A loop tyrosine with a glutamate on either side is the most distinctive residue of this site on the target, an NYN domain-containing protein from Bacteria candidate phyla. The binder is a nanobody (VHH), numbered sequentially along its chain.

Target sequence: MKPFRKTKNTNIYAFIDSQNLNMGTQKMGWKMDWRRFRQMLRDKYGVTKAYMFIGHMPEYEDLYNYMHELGFLVVLKPTLETAKQKDPKEAGSKDQPGPAPKGNVDADLVLWVMKEMPNYQKAIVVSGDGDFYGLYEHLVERGKLLHIMAPNWQYSSLLKPFDKYIVRLDQMRRDLAYHDRKNRSKK

Starting nanobody: QVQLQESGGGLVQAGDSLRLSCAASGRTSGIKIMGWFRQAPGKEREFVAASISGPIYADSVKGRFTISRNNAKNTVYLQMNSLKPEDTAVYYCVADSPYPIFSNFTESTFDYWGQGTQVTVSS

Backbone model:
Amino acid sequence: MKPFRKTKNTNIYAFIDSQNLNMGTQKMGWKMDWRRFRQMLRDKYGVTKAYMFIGHMPEYEDLYNYMHELGFLVVLKPTLETAKQKDPKEAGSKDQPGPAPKGNVDADLVLWVMKEMPNYQKAIVVSGDGDFYGLYEHLVERGKLLHIMAPNWQYSSLLKPFDKYIVRLDQMRRDLAYHDRKNRSKK
Amino acid sequence: QVQLQESGGGLVQAGDSLRLSCAASGRTSGIKIMGWFRQAPGKEREFVAASISGPIYADSVKGRFTISRNNAKNTVYLQMNSLKPEDTAVYYCVADSPYPIFSNFTESTFDYWGQGTQVTVSS
């Protein structure tokens, strides 16, 4: 039997908070195989564009190129240089802003979900964070929320109104985990 | 599947320099990151430096240590300048196949570990 096909003209886009996903799998003791994740989004959910939101650090250029090779559209948020510019002894200066909390990836994710709305029929958001509550309300109101993919069972209680949209990625761990052969024989 | 062998440790005086090397063998083609941890007596292992596209350093070694990598030889180097007694530790080479998406490196970041090489800095 052929794989399930979406109706014609159904574009499903995924918007991925990469830090939240990565931390959520590590908290549970596993690492995402990013190739398998991209394939699963395409094969199981019909995702045609997968946006990955990451803070830009020059030391990670090979990572961004790799994600692009796998089929992610990488959206890089410039990081503030305040952490590099600040001596810890100077961090208390009243004339300088403190380090940026985390580069504002949440705002860019919301922006792109809204900007791309004419181009997709349904959206998947990959995050367990409750900070996207208002975005989810908006997408539900417009009939455009397909799933919220949470990394694990400890997703924010603010997401309870959206339970019917929740997909837990930890329940797919066997298929999505990076499998390093060195650990098979010992544990 | 990947073996890491450190070399270059030893006893030096404060202010001296020392260069550590680590050669990877086995299935090395998938290694995306190599680096160094260290463990001082009675302390937990702590991150020192890593090489991905560019170098990343712990704050305690910035400006004194330089990490470099020869991908053709699957070898990473740690040039340690202006050594202090506080740098005394066993230095472990580390490597990983998946690209990390981490703001901080911990012991769980790296799947492959060398046996360690002792660096002792006398005052």

All structures and binding outcomes here are computational estimates, and none has been measured. Each variant carries substitutions in the nanobody and is compared with the reference, the best design so far. The first reference is the starting nanobody, which the model cannot place on the target with confidence.

## Variant 1: S53R

S53R, in CDR2, is predicted to bind worse. Neither the serine nor the arginine version docks reliably, so no contact explains the drop.

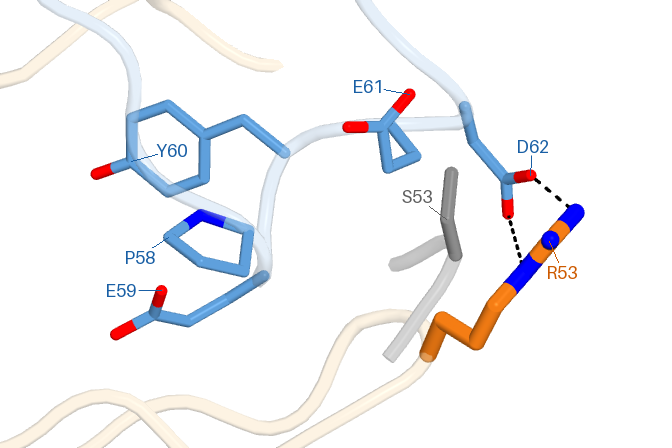
S53R beside target residues Pro58 to Asp62, with the old side chain gray, the new one orange and the target blue. These views use one predicted model apiece and draw its polar contacts as dashes; the description keeps to bonds found in a majority of the models.

## Variant 2: P100V/I101K/S108W

With P100V/I101K/S108W in CDR3, computed binding goes down. The pose remains uncertain, and the effects of the three substitutions cannot be separated.

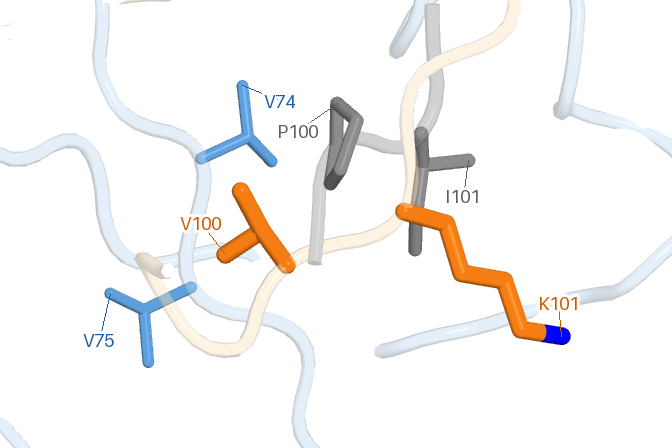
P100V/I101K near target Val74 and Val75, with the old binder overlaid on the new pose.

## Variant 3: S53H/P98L/F102H

S53H/P98L/F102H, spanning CDR2 and CDR3, leaves predicted binding about the same. The two histidines and the leucine bring no dependable pose.

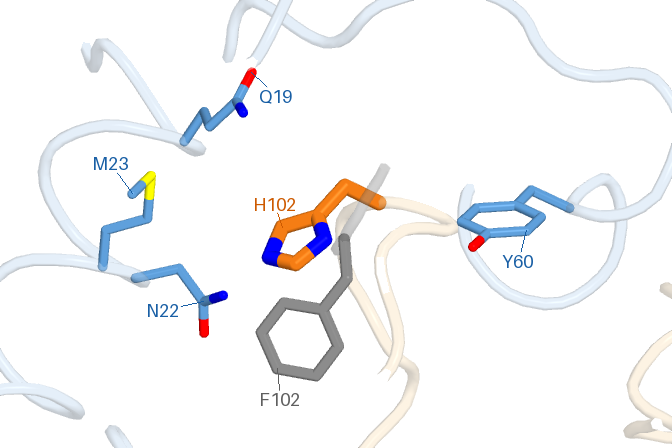
F102H near target Gln19, Asn22, Met23 and Tyr60, with the old binder overlaid on the new pose.

## Variant 4: S97G

S97G is a poorer predicted binder. Glycine may loosen CDR3, but there is no reliable complex against which to check this.

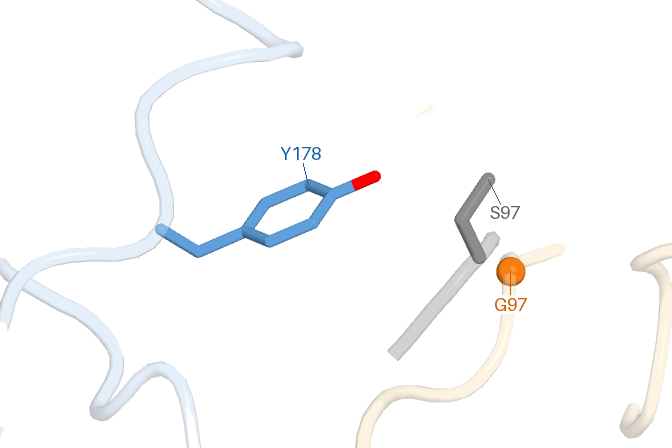
S97G beside target Tyr178.

## Variant 5: F105N

F105N is less likely to bind, by the model. A small amide replaces an aromatic ring in CDR3, and the unsettled pose leaves the cause open.

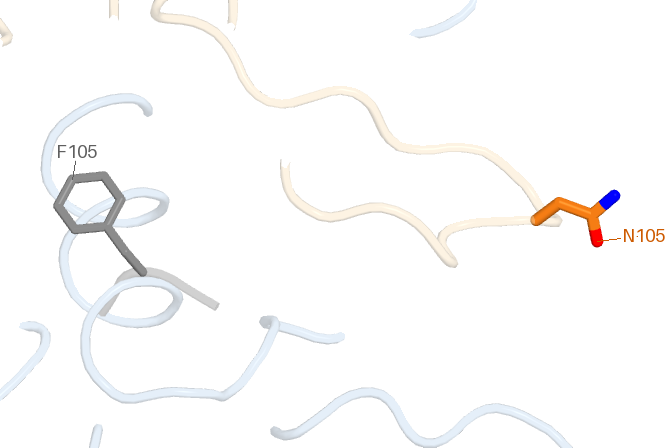
F105N, with the old binder overlaid on the new pose and no target residue close enough to draw.

## Variant 6: S53G/Y99P/F105N

S53G/Y99P/F105N is expected to reduce affinity. Docking is still uncertain, and since F105N is unfavorable alone, the result says little about the other two substitutions.

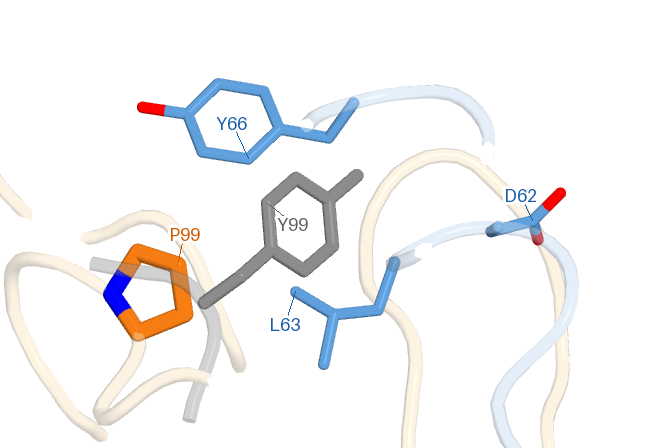
Y99P beside target Asp62, Leu63 and Tyr66.

## Variant 7: F102Y

F102Y makes no appreciable difference to computed binding. Adding a hydroxyl to this CDR3 ring does not settle the pose.

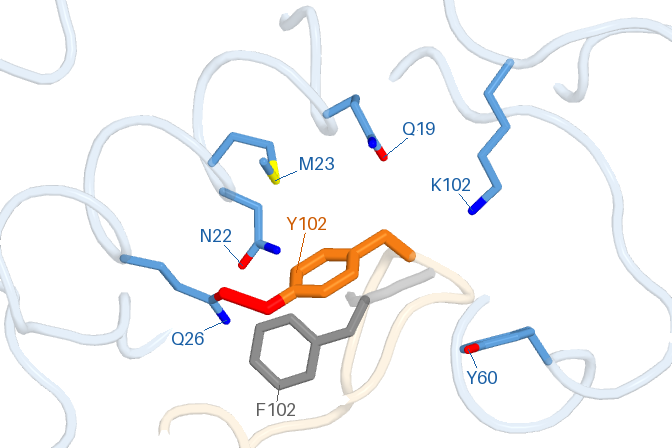
F102Y among target residues including Gln19, Asn22, Met23, Gln26 and Tyr60.

## Variant 8: F102E

F102E is predicted to bind better, and the nanobody now adopts a well-defined pose. Glu102 hydrogen-bonds to target Asn22 and Gln26 and makes a backbone hydrogen bond with Tyr60. Amide side chains are good donors to a carboxylate, which may help fix CDR3 in place here. This variant becomes the reference.

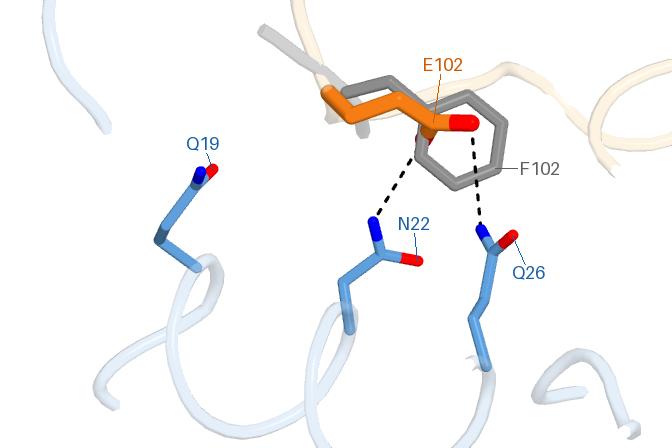
F102E beside target Gln19, Asn22 and Gln26.

## Variant 9: G54L

With G54L in CDR2, computed binding holds roughly steady. Gly54 shares a main-chain hydrogen bond with target Glu59, whereas leucine rests against Pro58 and Glu59. The exchange appears even, and glycine stays.

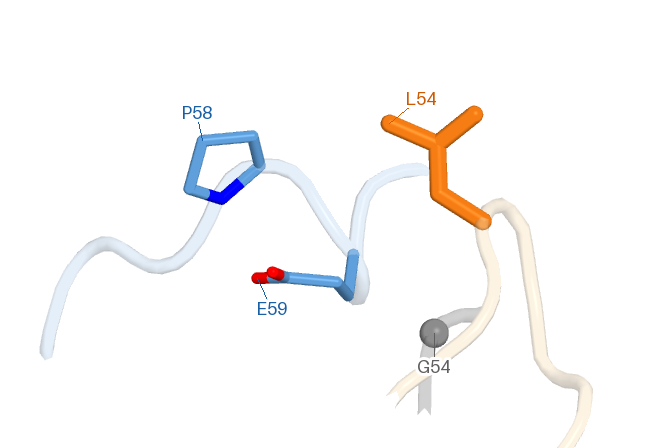
G54L beside target Pro58 and Glu59.

## Variant 10: G54F

G54F is far less likely to bind, by the model. The defined pose is lost, and with it the main-chain bond to target Glu59. Since leucine is tolerated, the larger, rigid ring is probably more than this spot can accommodate.

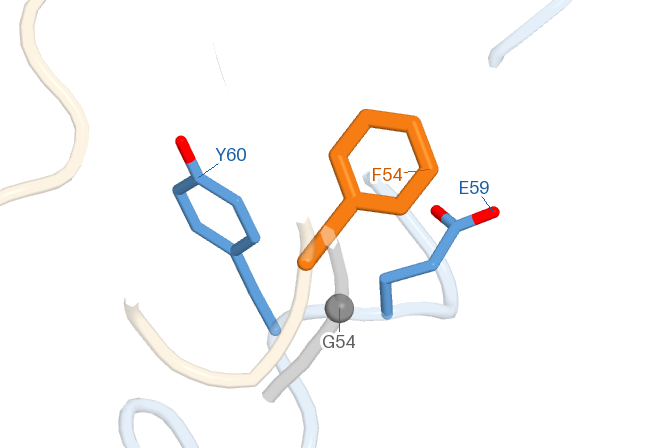
G54F beside target Glu59 and Tyr60.

## Variant 11: P100E

P100E is expected to reduce affinity sharply. Pro100 only grazes target Tyr60 and Leu63, yet the glutamate variant no longer docks reliably. Proline may hold CDR3 in shape, and a charge may be ill suited to these largely nonpolar neighbors.

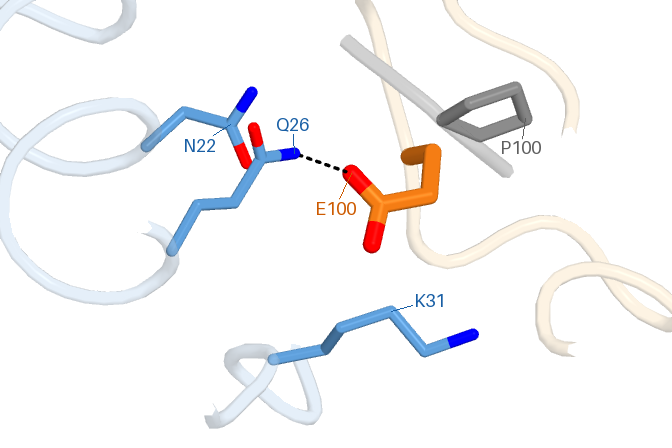
P100E with target Asn22, Gln26 and Lys31.

## Variant 12: P98T/S103R

P98T/S103R is a much better predicted binder. Thr98 lies against target Tyr178, as proline did. Ser103 merely brushed Tyr60, while the longer arginine reaches Met57 and Thr79. That added contact may contribute, although this variant does not isolate it. The gain comes despite the loss of a salt bridge between nanobody Asp111 and target Arg181. Both substitutions are carried forward.

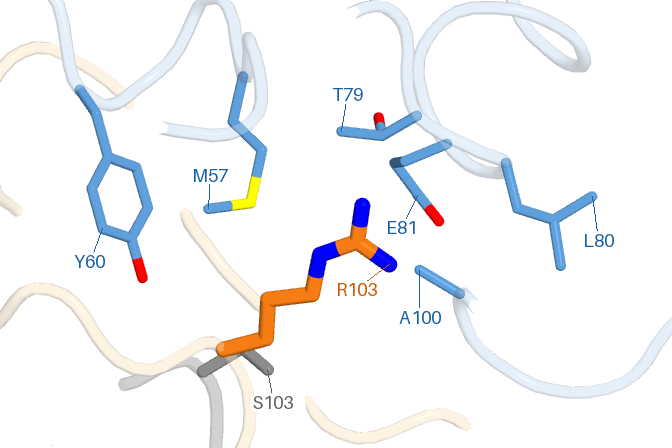
S103R among target residues including Met57, Tyr60, Thr79 and Glu81.

## Variant 13: S53F/P55L

Computed binding falls steeply with S53F/P55L, and the pose becomes uncertain. In the reference, Ser53 shares a main-chain hydrogen bond with target Glu59 and bonds to the backbone of Glu61 and Asp62 and to the Asp62 side chain. Pro55 makes only slight contact with Glu59. A bulky ring with no hydroxyl is the likelier disruption to this polar network, but the leucine may share the blame.

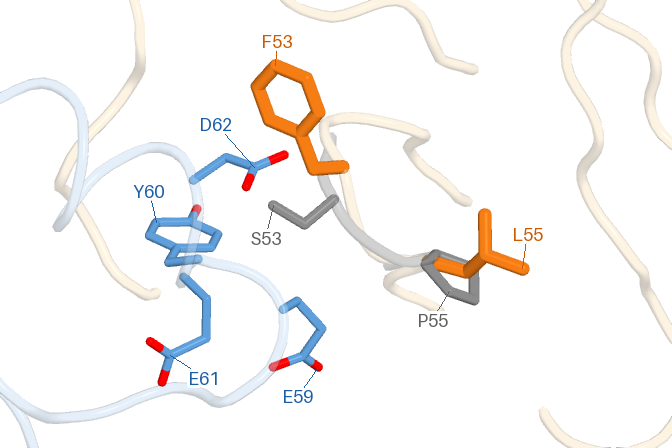
S53F/P55L beside target Glu59, Tyr60, Glu61 and Asp62.

## Variant 14: E102Y/F105Y/T109L

E102Y/F105Y/T109L is expected to enhance affinity. Tyr102 gives up the glutamate's bonds to target Asn22 and Gln26, lies along Gln19, Asn22 and Met23, and keeps the backbone bond with Tyr60. Tyr105 hydrogen-bonds to Tyr60, which phenylalanine only skimmed, and Leu109 retains threonine's backbone bond with Lys31.

Elsewhere, nanobody Arg103 leaves target Thr79 and forms a salt bridge with Glu59. Nanobody Lys32 meets target Tyr66, and Pro100 settles against Tyr60 as Ile56 leaves it. All three substitutions enter the reference, with no way yet to divide the credit.

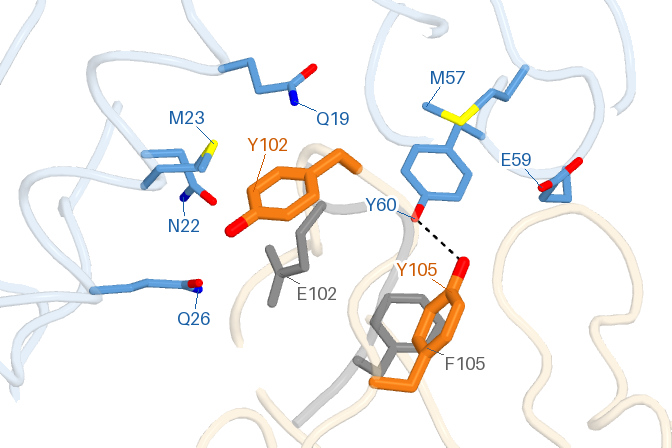
E102Y/F105Y among target residues including Gln19, Asn22, Met23 and Tyr60.

## Variant 15: R103S

The reversion R103S is predicted to bind worse. Arginine lies against target Met57 and forms salt bridges with Glu59 and Glu81, whereas serine has only glancing contact with Asn22 and Gln26. The pose shifts, and among several exchanged contacts, nanobody Pro100 leaves target Tyr60 and Ile101 leaves Ser18. Arg103 therefore seems to help anchor CDR3.

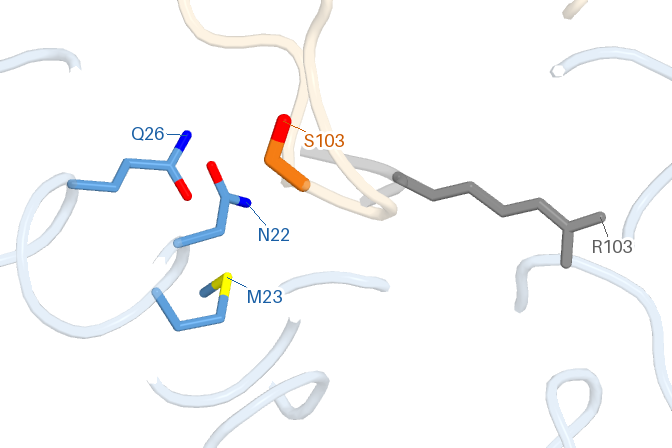
R103S near target Asn22, Met23 and Gln26, with the old binder overlaid on the new pose.

## Variant 16: R103K

R103K also lowers computed binding. Lysine keeps the positive charge and the contact with target Met57 but makes neither salt bridge. Arginine's longer reach and broad guanidinium group probably let it engage both glutamates.

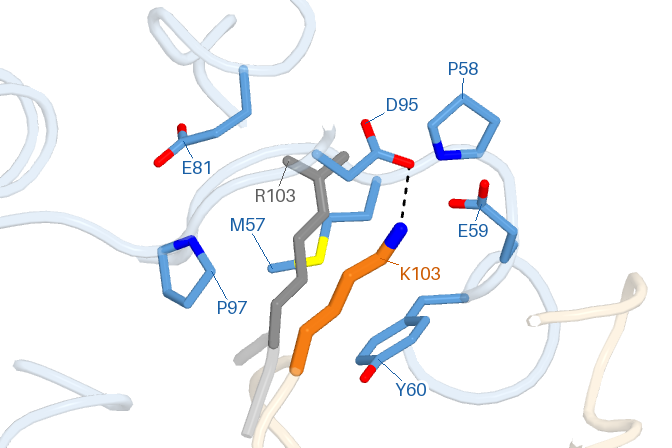
R103K among target residues including Met57, Glu59 and Glu81.

## Variant 17: Y102E

Y102E is about as likely to bind as the reference, by the model. Glutamate keeps the contact with target Gln19 and the backbone bond with Tyr60, loses Met23, and hydrogen-bonds to Asn22. Polar bonding and ring contact seem interchangeable in this background, which suggests that the gain in variant 14 owes more to F105Y, T109L or both. Tyr102 stays.

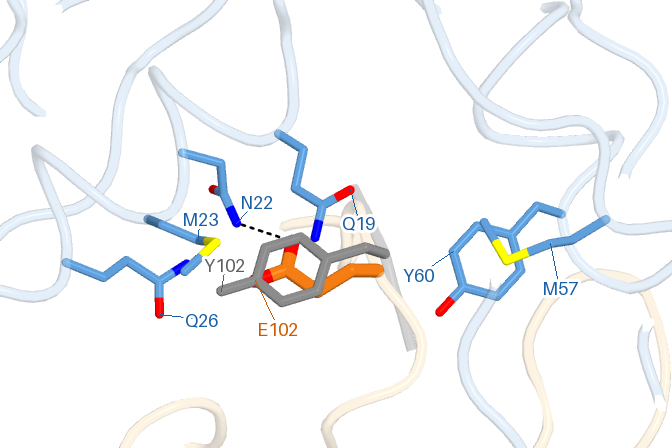
Y102E among target residues including Gln19, Asn22, Met23 and Tyr60.

## Variant 18: I56F

With I56F in CDR2, computed binding goes up. Both side chains rest against target Glu59, so the contact at this position does not explain the gain. Nearby, nanobody Ile52 now touches Glu59 and Ser53 adds a hydrogen bond to its backbone, while Lys32 loses target Tyr66. The ring may seat CDR2 more closely, and it is retained.

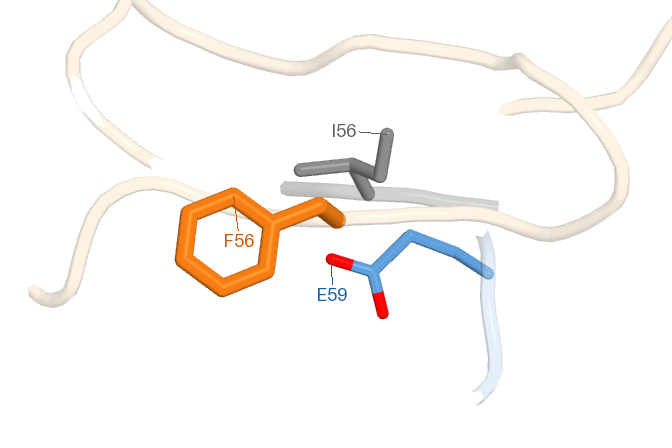
I56F beside target Glu59.

## What the predictions favor

The best design is variant 18, which differs from the start by I56F/P98T/F102Y/S103R/F105Y/T109L. It has a confidently modelled interface and is predicted to bind far better than the starting nanobody.

Final nanobody: QVQLQESGGGLVQAGDSLRLSCAASGRTSGIKIMGWFRQAPGKEREFVAASISGPFYADSVKGRFTISRNNAKNTVYLQMNSLKPEDTAVYYCVADSTYPIYRNYTESLFDYWGQGTQVTVSS

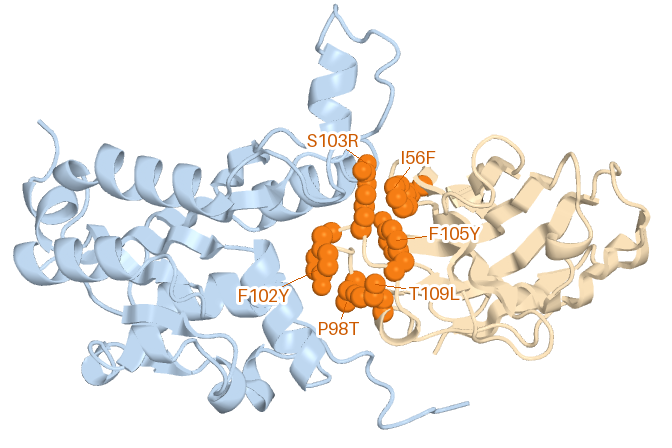
The final complex, with the target pale blue, the nanobody pale orange and the side chains that differ from the start as orange spheres.

The predictions favor a binder that grips target Glu59 to Asp62 from both CDR2 and CDR3. In CDR2, that means a small hydrogen-bonding serine at 53, glycine or leucine at 54, and phenylalanine at 56. In CDR3, it means arginine at 103 to bridge Glu59 and Glu81, with Pro100 and Tyr105 meeting Tyr60. Position 102 accepts tyrosine or glutamate against target Gln19 and Asn22 once the rest is in place.

Other modelled contacts are less directly tested. Nanobody Tyr99 and Ile101 supply hydrophobic bulk around target Leu63, Ser97 and Thr98 lie against Tyr178, and Asp96 and Asp111 pair with Lys31. Two like-charge pairs remain unexplored: nanobody Arg27 near target Arg181, and nanobody Asp111 near target Asp180.

The predictions disfavor phenylalanine at 54, glutamate at 100, serine or lysine at 103, and the bulky S53F/P55L pair. With less structural support, they also argue against arginine at 53, glycine at 97 and asparagine at 105.